# Substitutions in a minibinder against a Lentisphaeria VOC domain protein

The starting design is a 63-residue minibinder that rests a strand and a helix against a VOC domain-containing protein from a Lentisphaeria bacterium. All structures and outcomes here are model predictions, untested by experiment.

Target sequence: MSFDHVAFQVSDMDSSISFYTQKLGFKLNFRSKNKEEQEEYAFLEYGNTRLELIQNLKEEYKKPEIKKPYCPHLCLEVENMKQSIGKLKKNNIHIIRGPLEIKDEETWVYFSDPDNNVLEYIRWYRKK

Starting design: SLFPRPFTVKLVVNGRPVRVTVEPDGTADVVSLDDDGNEIDEPLDLDLPAHLVWAAIRRERAQ

This is the structural model for those sequences.
């Protein structure tokens, strides 16, 4: 058994694909529309991580409120936290909280996509 | 028990020294410290206690 992917619901597939590919560096694998079920899907990749985006075409998606403990979230490990935060700010991405630091151990930051799906960057200074 | 005995470590969280005590069942207590190591009544607003407990475990194992 191995981890395959997580899925996020989105309100606008074009906007979300653009967000993840242009701002976060994901690669679009494929997208597909199921006319009978009135849904659209996309699979994106970042290294060995696969992310599925799902849009319900039958109704407007009402995005959830972001509140503690900021779950569910997708966490990506980064090699340079200052650079990663700089890219988030340059791209006008909503930073929910952070960066937070435990000296010599780790630093992390929570941020969101356009539909309030929560993401996290983490940098480990000590092997987990 | 997750651990054979309780252990205590010092960490620096967002520039604030803290002491974390982990009990054998994994229960953790976190206390803020001043620069002299004295306990102070200053709340920590951390997103997840798991980060503190994991850091404390890693420090204990490195000793």
């Amino acid at each position: 058994m191995s981890f395959d992917h997580v899925a996020f619901q989105v309100s606008d597939m074009d906007s979300s694909i653009s967000f993840y590919t242009q701002k976060l560096g994901f690669k679009l694998n494929f997208r597909s529309k199921n006319k009978e079920e009135q849904e659209e899907y996309a699979f994106l990749e970042y290294g060995n991580t696969r992310l599925e985006l799902i849009q319900n075409l039958k109704e407007e998606y009402k995005k959830p409120e972001i509140k503690k403990p900021y779950c569910p979230h997708l966490c990506l490990e980064v090699e340079n936290m200052k650079q990663s935060i700089g890219k988030l700010k340059k791209n006008n991405i909503h930073i929910i909280r952070g960066p937070l630091e435990i000296k010599d151990e780790e630093t992390w930051v929570y941020f969101s996509d356009p539909d309030n799906n929560v993401l996290e960057y983490i940098r480990w200074y000590r092997k987990k | 028990s997750l651990f054979p005995r309780p252990f205590t470590v010092k960490l620096v969280v967002n520039g604030r020294p803290v002491r974390v005590t982990v009990e054998p069942d994994g229960t953790a207590d976190v206390v803020s410290l001043d620069d002299d190591g004295n306990e102070i009544d200053e709340p920590l607003d951390l997103d997840l206690p798991a980060h503190l407990v994991w850091a404390a475990i890693r420090r204990e194992r490195a000793q």

The binder's V12 and N14 form backbone hydrogen bonds with target K103 and E101, while L11, V13, L52 and A55 gather around target I102. Binder D45 and D47 face the target's basic K68 and R97. Along the helix, H51, W54, R58 and R59 meet a target surface that includes E105, E106, W108 and W124.

Every substitution is in the binder. Each design is compared with the baseline, the best design so far.

## D47→N and L48→F

What follows from a neutral residue at 47 and an aromatic one at 48? Predicted binding is weaker. D47 had a salt bridge with target R97, and L48 lay against target Y110. Lost charge or added bulk could be responsible, but the new placement is too uncertain to tell.

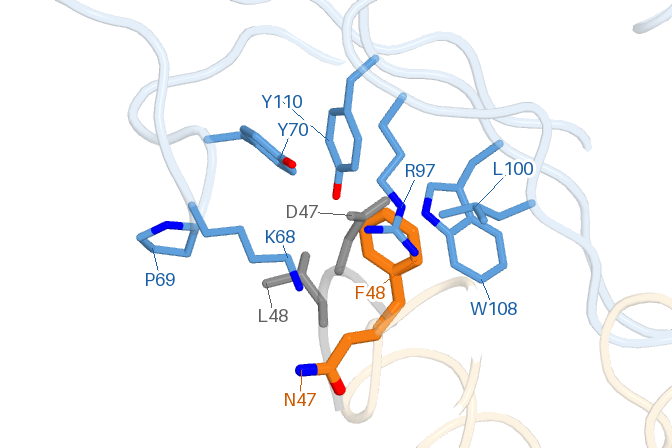
D47→N and L48→F, overlaid on the baseline pose near target Y70, R97 and Y110, with old side chains gray, new ones orange and target residues blue. Only one of the repeated predictions is pictured each time, with dashes for its possible hydrogen bonds; the description keeps to bonds found in a majority of the models.

## N14→D and D47→R

How does the binder fare with an acid at 14 and a base at 47? The modelled interaction gets much weaker, and no reliable pose emerges. Arginine may repel target R97, the former partner of D47. N14 had hydrogen-bonded to the backbone of target E101, whose side chain might disfavor a nearby acid.

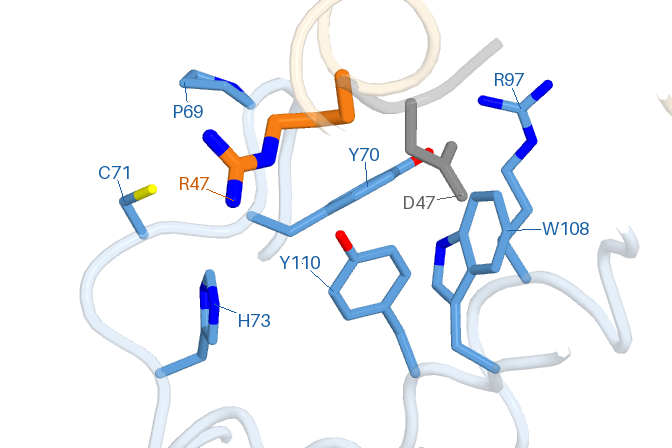
D47→R with target Y70, R97 and Y110.

## V13→L and H51→R

What do longer side chains at 13 and 51 bring? Predicted binding is stronger, and this design becomes the baseline. H51 hydrogen-bonded to target E106; R51 forms salt bridges with E106 and E120, hydrogen-bonds to Y110 and still lies against W108. L13 only grazes target I102, which V13 contacted more fully. Arginine's reach and charge are the likelier explanation, though neither substitution is tested alone.

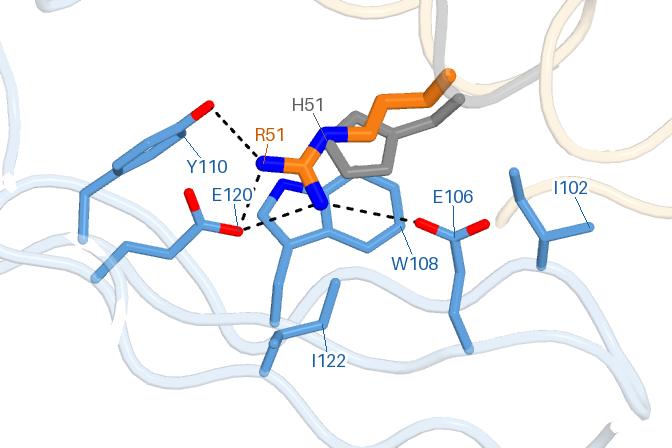
H51→R with target E106, W108, Y110 and E120.

## D45→Y and R58→M

What if two charged residues become uncharged? The pair is predicted to be very damaging, leaving the binder's position unresolved. D45 formed salt bridges with target K68 and R97, as R58 did with target E105 and E106 in this baseline. Neither tyrosine nor methionine can supply that attraction.

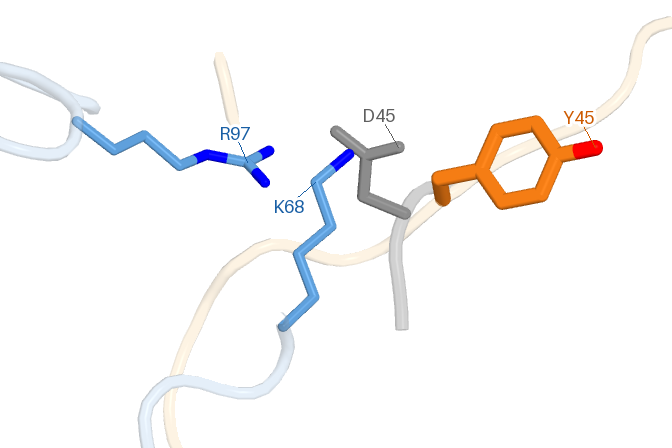
D45→Y, overlaid on the baseline pose beside target K68 and R97.

## V12→Y and N14→R

How does the strand edge respond to larger residues? Predicted binding is much weaker. V12 and N14 held the backbone hydrogen bonds to target K103 and E101. Side chains can disturb such pairing indirectly, but without a dependable pose that remains a guess.

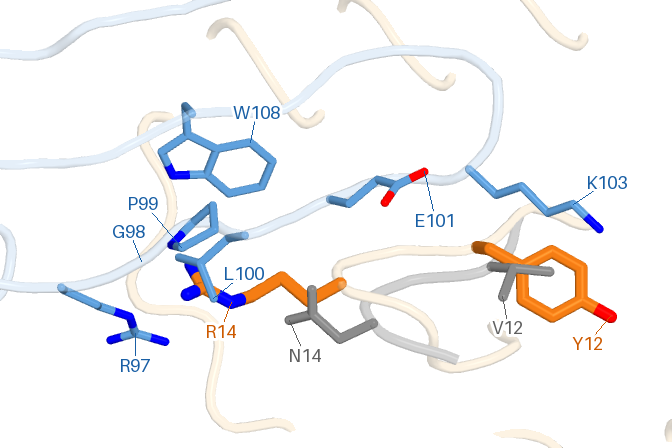
V12→Y and N14→R, overlaid on the baseline pose near target L100, E101 and K103.

## L11→M and D45→K

What comes of methionine at 11 and lysine at 45? The combination is predicted to be very harmful, and the model cannot place the binder with confidence. L11 rested against target I102. Lysine puts a positive charge where D45 attracted target K68 and R97, making repulsion a plausible cause.

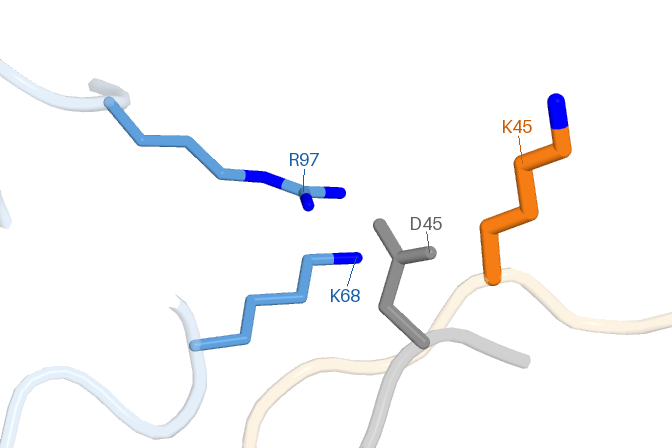
D45→K with target K68 and R97.

## L48→H and A55→I

What happens with histidine at 48 and a branched side chain at 55? The modelled interaction gets much weaker. H48 gives up leucine's contact with target W108 and only brushes P69. I55 keeps alanine's contacts with target I102 and E105 and adds E106, yet binder D45 loses its salt bridge to target K68. Extra contact need not mean a better fit.

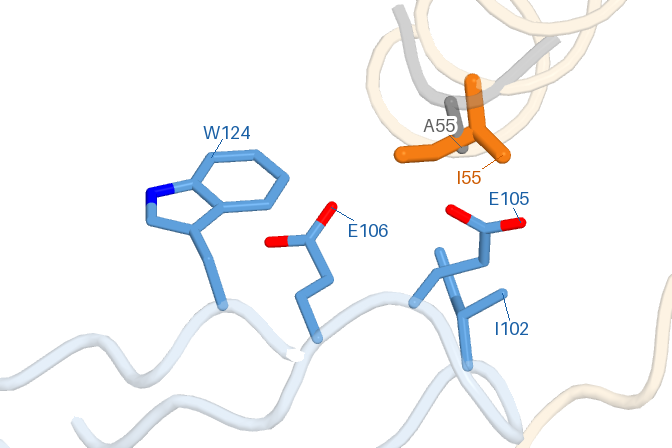
A55→I with target I102, E105 and E106.

## L11→M and L48→S

How does methionine at 11 fare alongside serine at 48? Predicted binding is weaker. M11 touches target E105 instead of I102, and S48 has no lasting contact where leucine met target W108. Binder D45 again loses its bridge to target K68. Reduced hydrophobic contact may contribute.

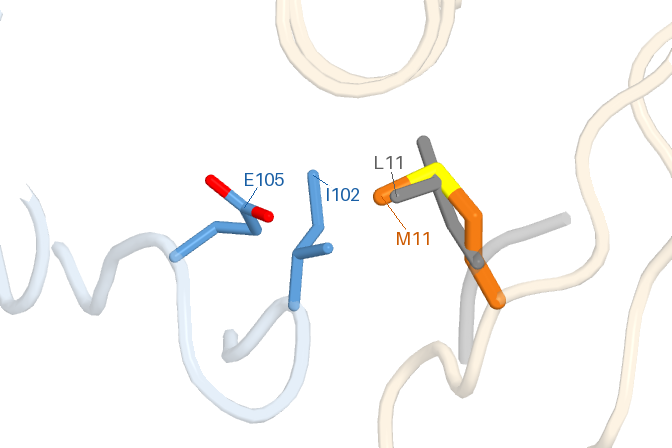
L11→M with target I102 and E105.

## L13→R and R59→H

What if arginine appears at 13 and disappears from 59? This is predicted to be very damaging. R13, like leucine, barely reaches the target. H59 loses the salt bridge to target E105, which may matter more than easing the like-charge encounter with target R126.

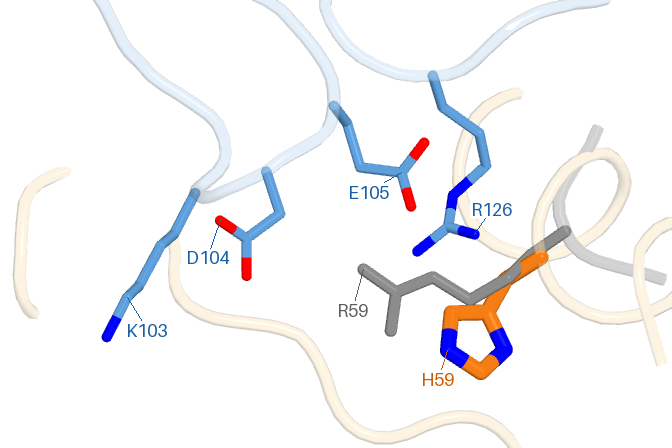
R59→H with target E105 and R126.

## K10→R and W54→R

What do arginines at 10 and 54 do? They are predicted to be advantageous, and both carry forward into the baseline. Position 10 has no persistent target contact before or after. R54 keeps tryptophan's contact with target W124 and adds a salt bridge to E106, probably the useful change. Meanwhile, binder R58 trades its bridges to target E105 and E106 for a hydrogen bond to the R126 backbone.

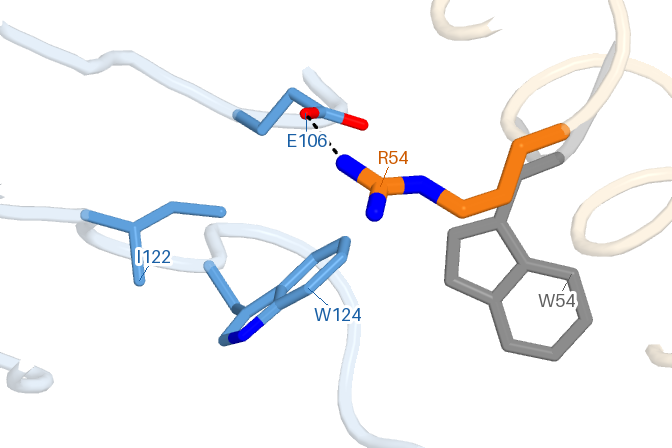
W54→R with target E106 and W124.

## L13→V and R51→H

What happens when 13 and 51 return to their starting residues? Predicted binding is much weaker. V13 regains contact with target I102, and H51 hydrogen-bonds to target E106 and Y110, but arginine's salt bridges to E106 and E120 vanish. This supports the value of charge at 51, although the two substitutions again move together.

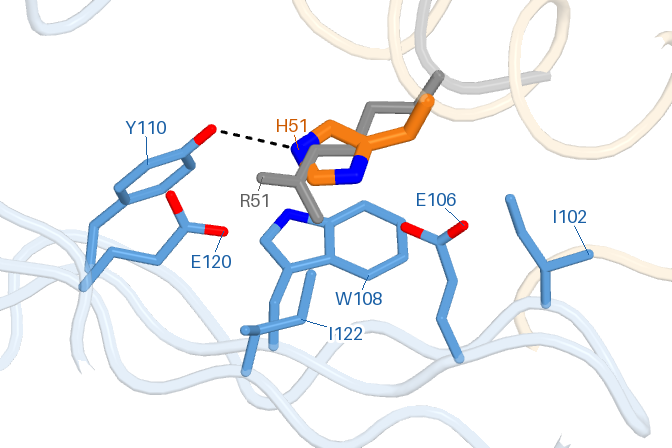
R51→H with target E106, Y110 and E120.

## D45→N and A55→F

How do an amide at 45 and a ring at 55 work out? The modelled interaction gets much weaker, with no trustworthy pose. Asparagine resembles aspartate but lacks its charge for target K68 and R97. Phenylalanine may also crowd the space alanine occupied against target I102 and E105.

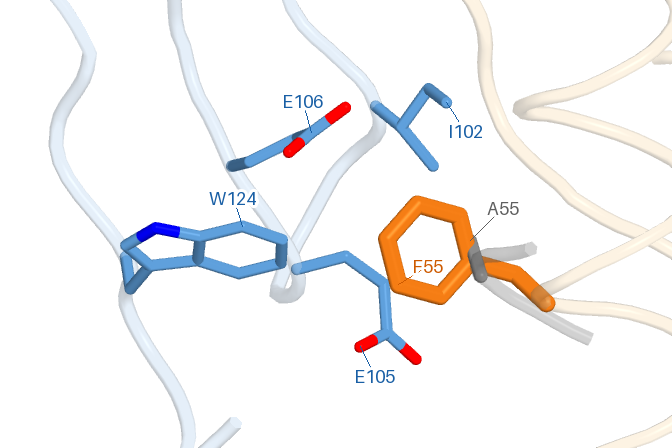
A55→F with target I102, E105 and E106.

## D47→E and R58→T

What results from a longer acid at 47 and a shorter residue at 58? The pair is predicted to be harmful. E47 preserves the salt bridge to target R97, though it lies less closely against that residue. T58 loses arginine's contact with target W124 and its hydrogen bond to the R126 backbone, probably for lack of reach.

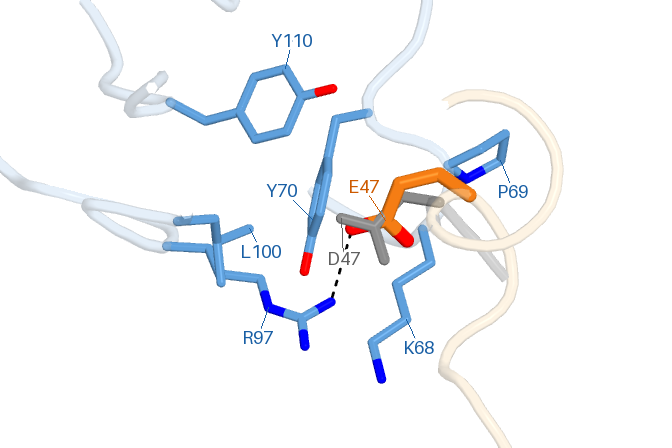
D47→E with target P69, Y70 and R97.

## R51→A and R59→Q

What if these two helix positions become neutral? Predicted binding is much weaker, and the binder's placement becomes uncertain. R51 paired with target E106 and E120, and R59 with target E105. Neither replacement can form those salt bridges, which likely explains the decline.

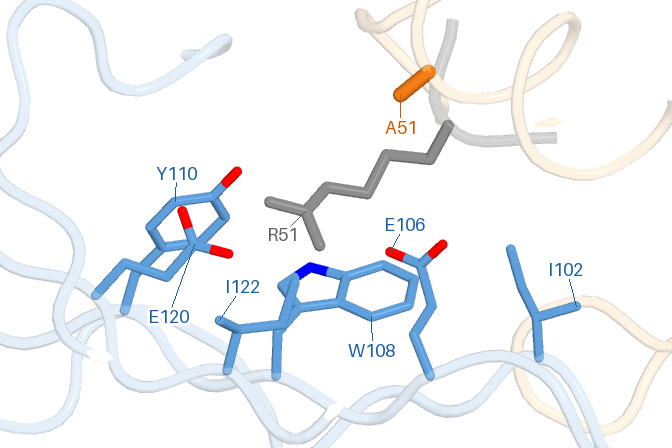
R51→A, overlaid on the baseline pose near target E106, W108 and E120.

## R16→Q and P49→Q

What effect do glutamines at 16 and 49 have? They are predicted to be helpful, and the baseline now includes both. Neither position keeps steady contact with the target, before or after. Nearby, binder L48 gains contact with target R97, while D45 and D47 lie less closely against it but keep their salt bridges. The contacts do not explain the gain; replacing proline might benefit the binder's own helix.

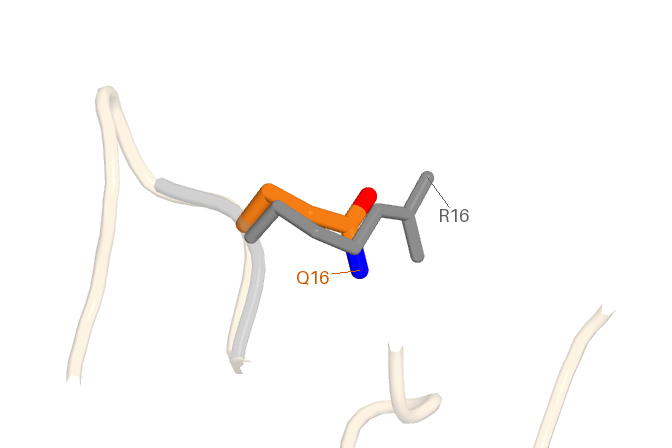
R16→Q, with no target residue close enough to be drawn.

## L11→K and D45→S

What follows from lysine at 11 and serine at 45? The modelled interaction gets much weaker. K11 retains contact with target I102 and adds a salt bridge to E105, but S45 only skims target K68 and R97. The new bridge apparently cannot make up for those lost with aspartate.

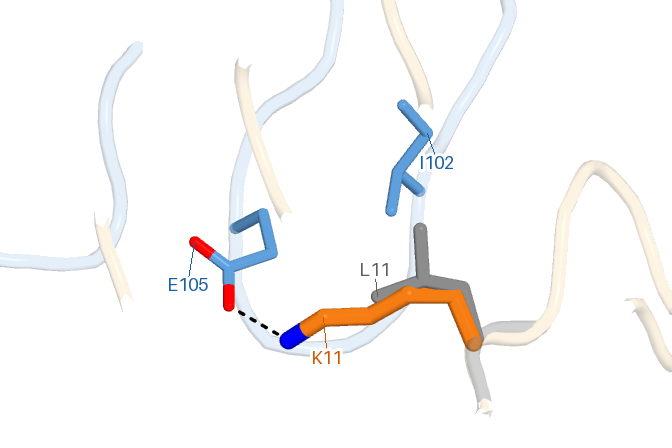
L11→K with target I102 and E105.

## R51→E and R54→Q

How does the helix fare with an acid at 51 and an amide at 54? This is predicted to be very damaging, and the pose shifts. E51 puts like charge beside target E106, where arginine had bridged to E106 and E120. Q54 loses steady contact with target E106 and W124, and binder R58 loses its hydrogen bond to target R126. Charge mismatch is a likely cause.

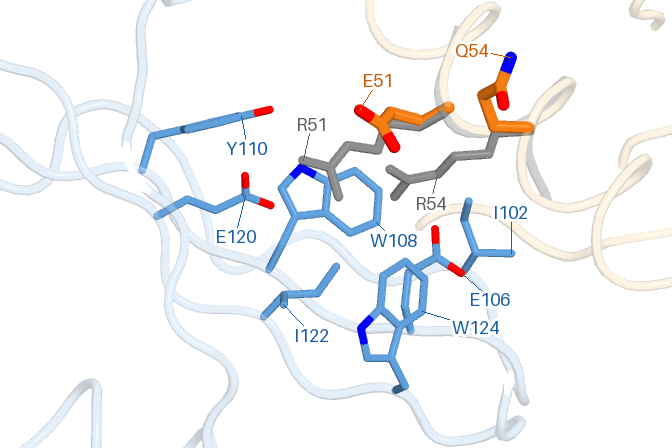
R51→E and R54→Q with target E106, E120 and W124.

## L13→K and L48→I

What do lysine at 13 and leucine's isomer at 48 produce? Predicted binding is much weaker. K13 lies against target I102, which leucine only grazed, and I48 meets target W108 instead of R97 and L100. The contacts give no clear cause, though burying a charge or branching near the helix backbone could be costly.

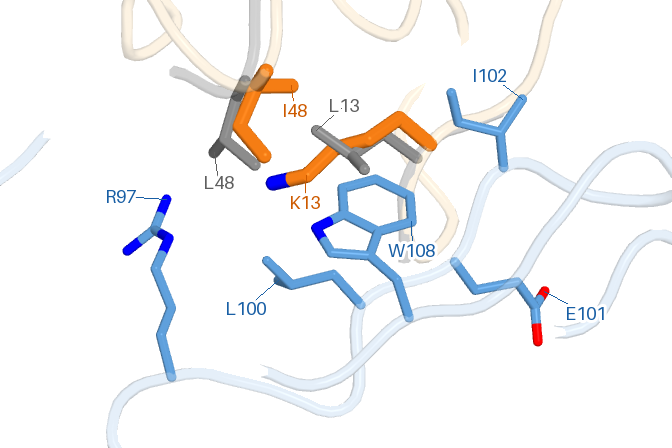
L13→K and L48→I with target R97, L100, I102 and W108.

## What this target wants from a binder

The best design overall carries K10→R, V13→L, R16→Q, P49→Q, H51→R and W54→R. Its predicted binding is much stronger than the starting design's, and its interface is modelled with confidence.

Final design: SLFPRPFTVRLVLNGQPVRVTVEPDGTADVVSLDDDGNEIDEPLDLDLQARLVRAAIRRERAQ

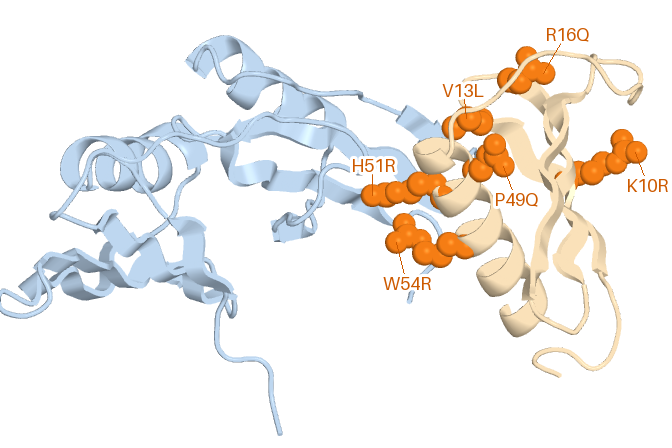
The final complex, with the target pale blue, the binder pale orange and side chains that differ from the start as orange spheres.

Because substitutions came in pairs, the preferences at single positions are inferences. The predictions favor long, positive side chains along the binder's helix: R51 for target E106 and E120, R54 for E106 and W124, R58 for W124 and the R126 backbone, and R59 for E105. They also favor aspartates at binder positions 45 and 47, facing the target's basic K68 and R97.

Around these charges, the predictions favor keeping binder V12 and N14 paired with the target backbone, and L11, L52 and a small A55 against target I102. Leucine is preferred at binder positions 13 and 48, while Q16 and Q49 are favored together for unclear reasons.

The changes to avoid, on these predictions, are neutralizing or reversing the interface charges, enlarging position 55, and replacing L48, even with another hydrophobic residue.